Minibinder mutations against an AraC-family transcriptional regulator

The target is an AraC-family transcriptional regulator from Bacillota.

Target sequence: MSVKTIENMVNWIEDNIMRNPTLTEMSNYVGYSPFYCSSKFHENVGVTFKQYISKRRLSLAAIKVKDTKVRFLDIALKYGFSSQEAFTRAFVATYGCTPNQYRKRLTNIQLYMKPNVFPVPQNETLSD

Starting binder sequence: GDEELKEAEKAFEAFMDNPDATKEDADKLSNIMSDVMLRFMAKAKTKEEYEKLIAILKMLVAIYNKMGMTEDENDAKELLKEAEEKAQ

Predicted starting complex, target first:
């Protein structure tokens, strides 16, 4: 699978991140089977399709936490979490602080950014 | 390998037997099982290895079905269909 096709998968996910993208939809877009796309996405991006979406949505939610006064429940639901509690646990597990602590502090956190796509094994984005 | 699959199977049985299981429980378990699934996808070559991958995918389908996570269930079914074809 070409580097351009991997980039097309990532770009498609980013363009659809808030519309509940599915592996089947992405695979249809790039013209490969879901199995092949799943395997090659993980090999080149370093996380699963579903994990990538969760990490990116959490990062977008973190931006919302810092930049607005929107209630944490509303942020959680907007970014695909089933509850505020689920959001808080994912946030703490990823960033080491709660959304409330992050909103109130000047401490920066490391956001999971859209990766540069490379052949395996150079992907360091898994540590975000 | 096979020890990861056995651990995944035990967690799956506990989840399926839990009448109070939540979508968060399903998400946590499915993340672990997806990691195991992908390791098997990367190395599967024999019919026996594909059968182990099929077992993992059937558990993922069941997890998503139990919790009404229809889009995730459909994605898992598409992966399962192809794994079954490759096992032939």
């Amino acid at each position: 699978m070409s580097v351009k096709t991997i980039e097309n998968m990532v770009n498609w996910i980013e363009d659809n991140i808030m519309r509940n993208p599915t592996l089947t939809e992405m695979s249809n877009y790039v013209g490969y089977s879901p199995f092949y796309c799943s395997s090659k996405f993980h090999e080149n991006v370093g996380v699963t399709f579903k994990q990538y979406i969760s990490k990116r949505r959490l990062s977008l939610a973190a931006i919302k936490v810092k930049d607005t006064k929107v209630r944490f429940l509303d942020i959680a639901l907007k970014y695909g979490f089933s509850s505020q509690e689920a959001f808080t646990r994912a946030f703490v597990a990823t960033y080491g602080c709660t959304p409330n602590q992050y909103r109130k502090r000047l401490t920066n956190i490391q956001l999971y950014m859209k990766p540069n796509v490379f052949p395996v094994p150079q992907n360091e984005t898994l540590s975000d | 390998g096979d020890e990861e699959l056995k651990e995944a199977e035990k967690a799956f049985e506990a989840f399926m037997d839990n009448p109070d299981a939540t979508k968060e429980d399903a998400d946590k378990l499915s993340n672990i099982m997806s990691d195991v699934m992908l390791r098997f996808m990367a190395k599967a070559k024999t019919k026996e290895e594909y059968e182990k991958l099929i077992a993992i995918l059937k558990m993922l389908v069941a997890i998503y079905n139990k919790m009404g996570m229809t889009e995730d269930e459909n994605d898992a079914k598409e992966l399962l269909k192809e794994a079954e074809e490759k096992a032939q």

Every structure and change in binding described here is a computed prediction, not a measurement.

1. What does E24F+M41Y+E82A do to the starting binder? Predicted binding is greatly reduced. Before the mutations, binder Glu24 rests against target Ala86, Met41 against target Phe35 and Ser39, and Glu82 against Phe35 while hydrogen-bonding to target Ser33. Afterward the binder cannot be placed reliably, and the three effects cannot be separated. The starting design remains the parent sequence.

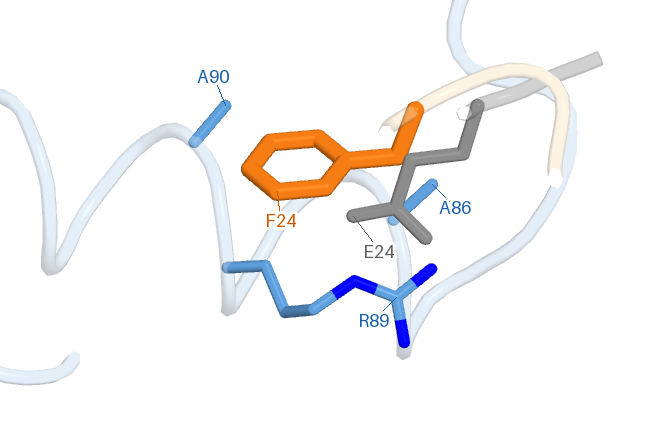
E24F is shown near target Ala86, Arg89 and Ala90, with the old side chain gray, the new one orange and target residues blue. Dashes in these pictures mark polar contacts in a single prediction; the description keeps to bonds found in a majority of the models.

2. How does shortening an acid in binder helix 4, E71D, affect the complex? The mutation is predicted to stabilize it. Like the glutamate, Asp71 hydrogen-bonds to target Asn20 and lies against target Thr22. These unchanged contacts do not explain the gain, though a shorter side chain may lose less freedom on binding. E71D joins the parent sequence.

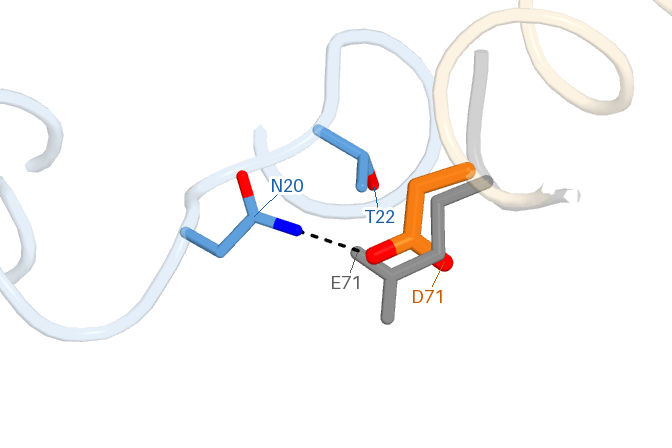
E71D is shown beside target Asn20 and Thr22.

3. One turn along helix 4, what follows from D75N? It is strongly disfavored by the calculation. Binder Asp75 touches target Thr22 and Leu23, and hydrogen-bonds to the target backbone at Leu23 and Thr24 and to the Thr24 side chain. Asparagine yields no dependable bound structure. Backbone NH groups need acceptors, so replacing a carboxylate oxygen with a donor probably spoils this fit.

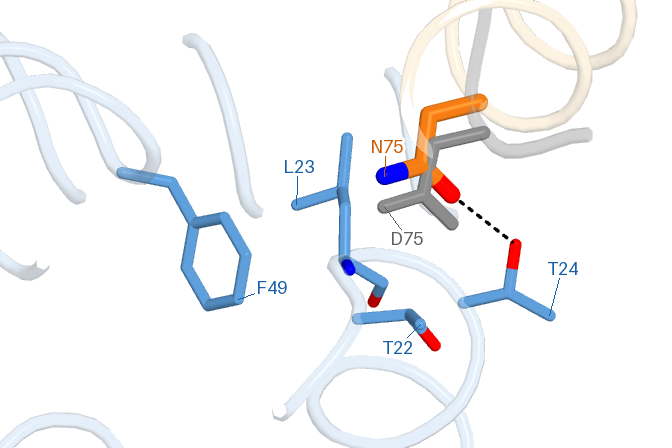
D75N is shown with target Thr22, Leu23, Thr24 and Phe49.

4. How does N31Y+E82M fare? The pair is predicted to destabilize the complex severely. In the parent sequence, Asn31 on helix 2 only grazes target Gln51, while Glu82 on helix 4 bonds to target Ser33. The variant's position is uncertain. Methionine is a poor hydrogen-bond partner, a plausible cause, but the bulky tyrosine may contribute.

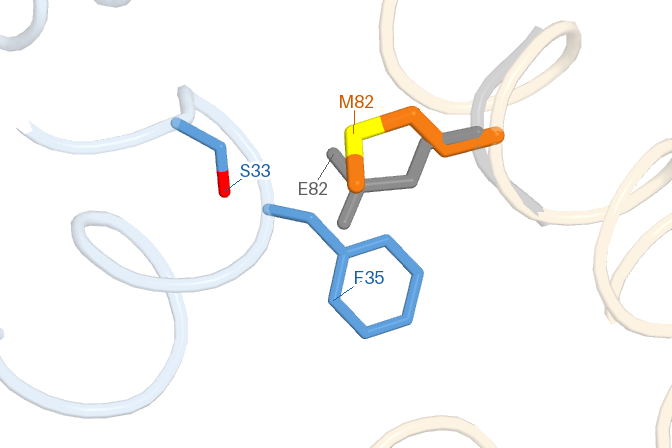
E82M is shown beside target Ser33 and Phe35.

5. What is the effect of D72N, in binder helix 4? Predicted binding is sharply reduced. Asp72 forms a salt bridge with target Lys50, and the variant has no reliable docking arrangement. Since asparagine keeps the size but removes the charge, the charge pairing is probably what matters.

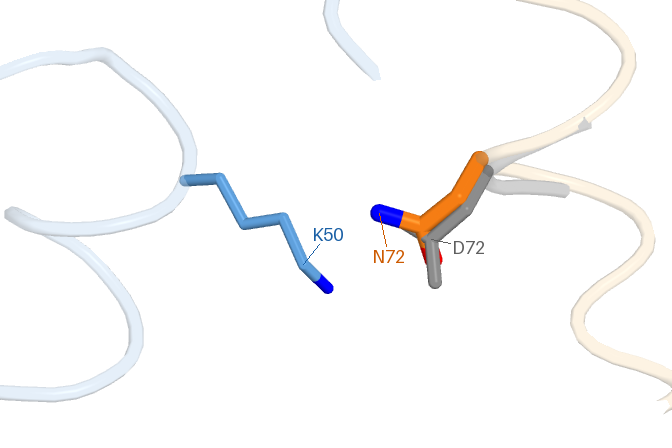
D72N is overlaid on the parent's pose beside target Lys50.

6. What happens with L53I+E78K? Predicted binding is greatly improved. In binder helix 3, Ile53 only brushes target Phe35, where leucine sat against it. In helix 4, Lys78 lies against target Thr24, whereas glutamate touched target Pro34. Elsewhere, binder Asn31 settles against target Gln51, Leu38 gains target Ser38, Asp35 moves its hydrogen bond from target Gln51 to His42, and Asp71 loses its bond to target Asn20. Helix 2 may be seated better, but neither mutation can be credited alone. Both are carried forward.

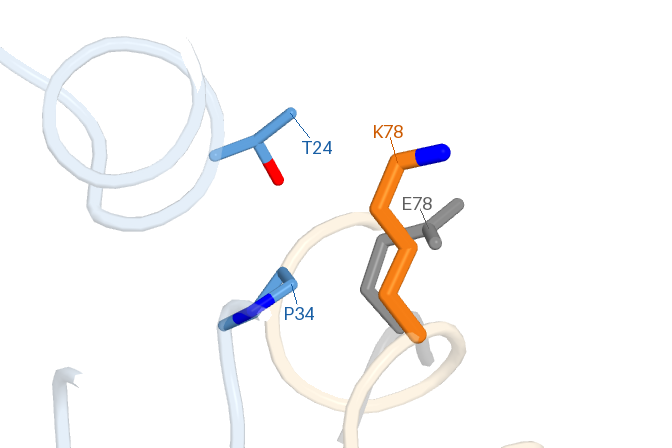
E78K is shown with target Thr24 and Pro34.

7. How does the calculation treat D71H+E82L, both in helix 4? It strongly disfavors the pair. Binder His71 keeps the contact with target Thr22 and adds packing and a hydrogen bond with target Asn20. Leu82 lies against target Pro34 and Phe35, and binder Tyr50 also reaches Phe35. However, Glu82's hydrogen bonds to target Ser33 and the Phe35 backbone are gone, suggesting that extra packing cannot replace them.

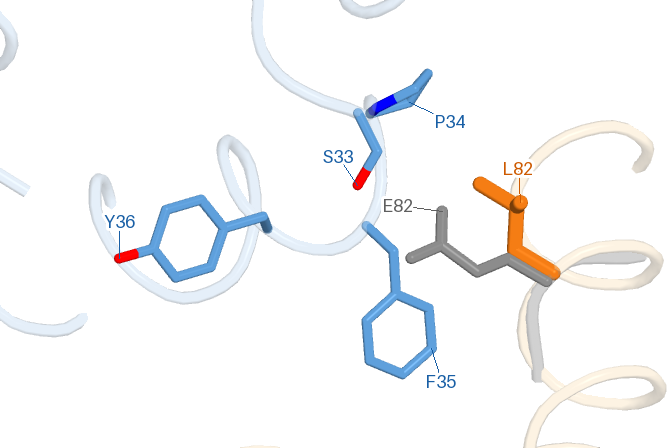
E82L is shown with target Ser33, Pro34, Phe35 and Tyr36.

8. What comes of E24N+M41L+E82K? A large destabilization of the complex is predicted. Binder Glu24 scarcely reaches target Ala86 in the parent sequence, and Met41 covers target Phe35 and Ser39. No trustworthy pose emerges for the variant. Lysine cannot accept the hydrogen bonds that Glu82 does, a likely cause that this round does not isolate.

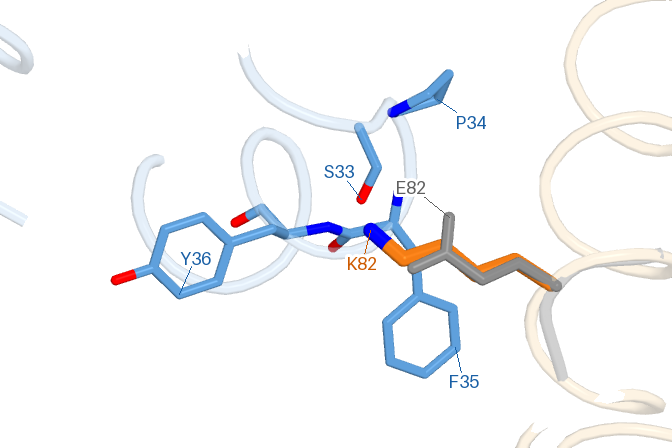
E82K is overlaid on the parent's pose near target Ser33, Pro34, Phe35 and Tyr36.

9. In binder helix 2, what does D35H do? It greatly reduces predicted binding. Asp35 hydrogen-bonds to target His42, and with histidine there the binder has no clear placement. A larger, mostly neutral ring probably cannot reproduce the small carboxylate's interaction.

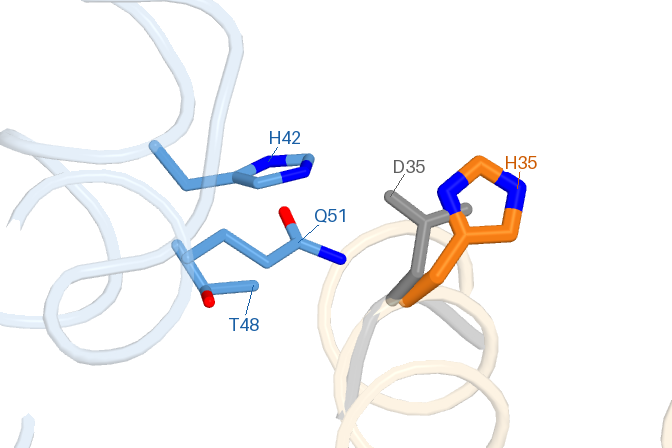
D35H is overlaid on the parent's pose near target His42, Thr48 and Gln51.

10. How does L38S+D71G+E82R compare with the parent sequence? It is heavily disfavored by the calculation. Binder Leu38 nestles among target Ser38, His42 and Thr48, Asp71 touches target Thr22, and Glu82 bonds to target Ser33 and Phe35. The new contacts cannot be assigned. Serine offers less nonpolar surface, glycine can loosen a helix and arginine reverses the charge, so any could contribute.

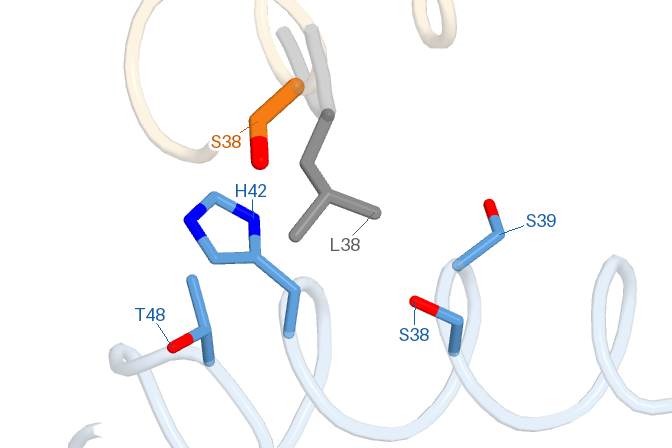
L38S is overlaid on the parent's pose among target Ser38, Ser39, His42 and Thr48.

11. What about N31T+M41H+E82D? Predicted binding is much reduced. In the parent sequence, Asn31 meets target Gln51 and Met41 meets target Phe35 and Ser39, but the variant gives no convincing complex. Aspartate keeps Glu82's charge yet may be too short to reach its hydrogen-bond partners. The accompanying mutations leave that open.

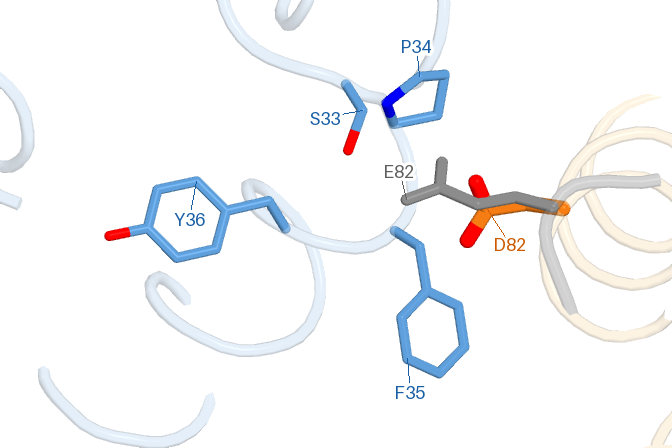
E82D is shown with target Ser33, Pro34, Phe35 and Tyr36.

12. What results from N31D+M41A+N65K? The set is predicted to stabilize the complex. Binder Asp31 stays against target Gln51 and adds a backbone hydrogen bond to it. Ala41 retains target Phe35 but gives up target Ser39, which binder Leu38 now touches. Position 65 in helix 3 has no lasting target contact before or after. Binder Ile53 now sits against Phe35, and Asp71 regains its bond to target Asn20. The small alanine may let its neighbors settle closer, although no mutation is isolated. All three enter the parent sequence.

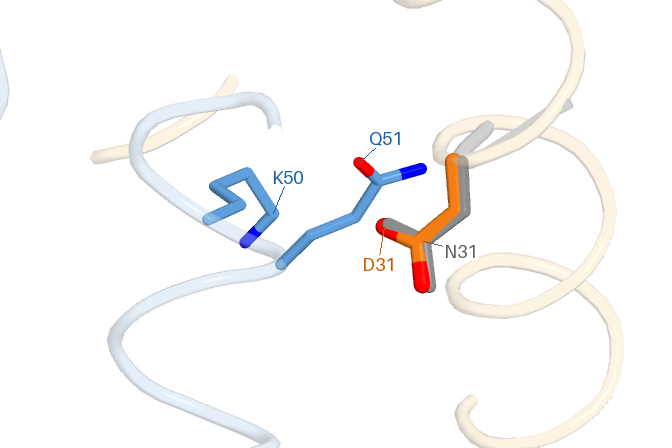
N31D is shown beside target Lys50 and Gln51.

13. What does a larger hydrophobic side chain in helix 4, L79F, bring? Predicted binding is greatly reduced. Binder Leu79 fits against target Leu23, Pro34 and Phe35. Phenylalanine keeps these partners and reaches target Ser38, but binder Ile53 loses Phe35, and Asp71 loses target Asn20 and Thr22. The ring seems to wedge the neighboring surfaces apart.

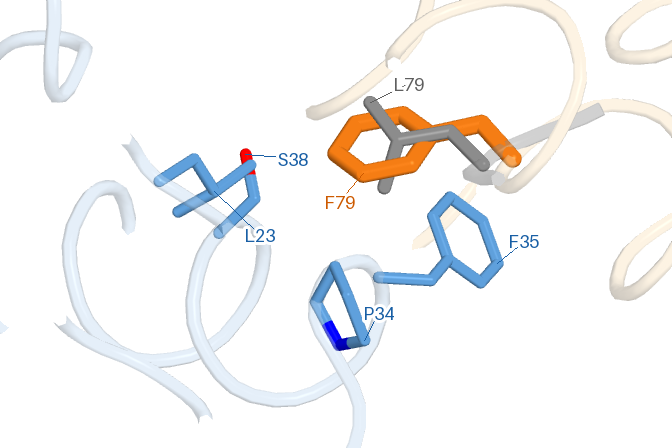
L79F is shown among target Leu23, Pro34, Phe35 and Ser38.

14. What does E82R do on its own? It is predicted to destabilize the complex strongly. Binder Glu82 bonds to target Ser33 and the Phe35 backbone, whereas the arginine variant cannot be positioned with confidence. This round isolates position 82 and supports the inference that it needs an acceptor rather than a positively charged donor.

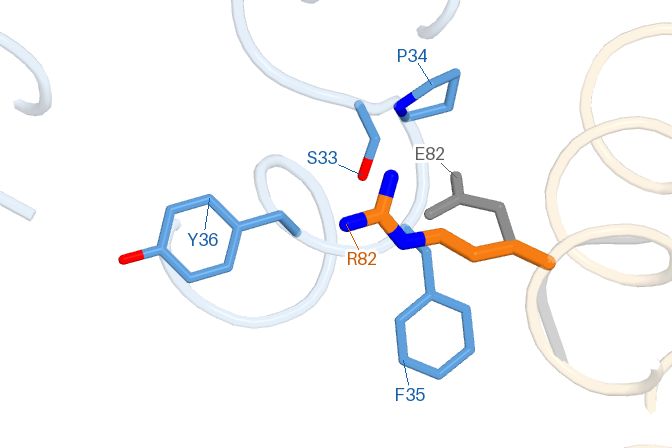
E82R is overlaid on the parent's pose near target Ser33, Pro34, Phe35 and Tyr36.

15. How does E24W+D31S+D72F fare? The calculation strongly disfavors it. In the parent sequence, Glu24 touches target Ala86 and forms a salt bridge with target Arg89, Asp31 engages target Gln51, and Asp72 pairs with target Lys50. The variant's binding mode is unresolved. Aromatic rings cannot form those salt bridges, and round 5 suggests that losing Asp72 could suffice.

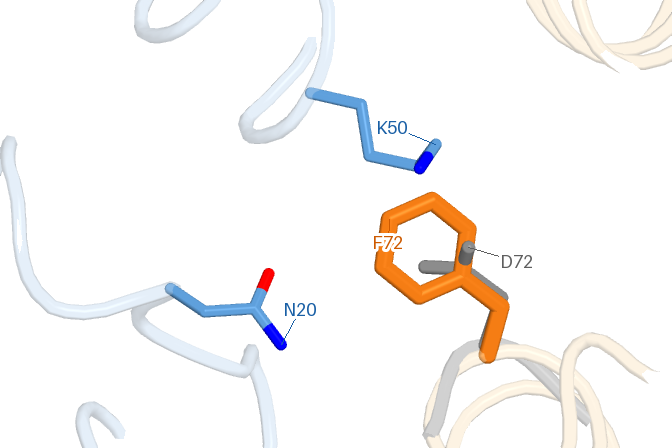
D72F is overlaid on the parent's pose near target Asn20 and Lys50.

16. What is the effect of A11V+E82K? Predicted binding is sharply reduced. Binder Ala11 in helix 1 has no persistent target contact, and the variant gives no reliable bound structure. Losing Glu82's hydrogen bonds is the likelier cause, as in round 14, though valine could affect the binder's fold.

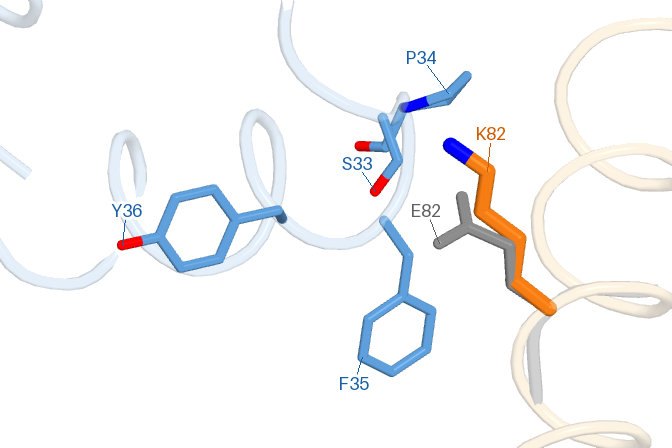
E82K is overlaid on the parent's pose beside target Ser33, Pro34, Phe35 and Tyr36.

The best design comes from round 12 and carries N31D+M41A+L53I+N65K+E71D+E78K. Its predicted binding is greatly improved over the start, and its interface is modelled with confidence.

Final binder sequence: GDEELKEAEKAFEAFMDNPDATKEDADKLSDIMSDVMLRFAAKAKTKEEYEKIIAILKMLVAIYKKMGMTDDENDAKKLLKEAEEKAQ

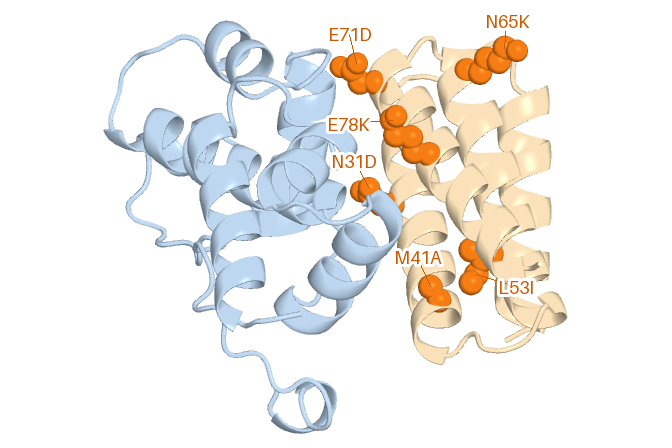
The whole final complex is shown with the target pale blue, the binder pale orange and side chains that differ from the start as orange spheres.

The predictions favor a binder whose helices 2 and 4 place acids around a compact nonpolar patch. Single mutations give the clearest support for Asp35 at target His42, Asp72 at target Lys50, Asp75 at target Leu23 and Thr24, and Glu82 at target Ser33 and the Phe35 backbone. Aspartate is preferred to glutamate at binder position 71. Glu24 near target Arg89, Asp31 at target Gln51 and Lys78 against target Thr24 and Pro34 belong to the favored design but are not tested alone.

For packing, the predictions favor modest side chains: binder Ala41, Ile53 and Leu79 around target Phe35, and Leu38 against target His42 and Thr48, though only position 79 is tested singly. They argue against phenylalanine at 79, histidine at 35, neutral amides at 72 or 75, and replacing Glu82, since every variant lacking it is strongly disfavored.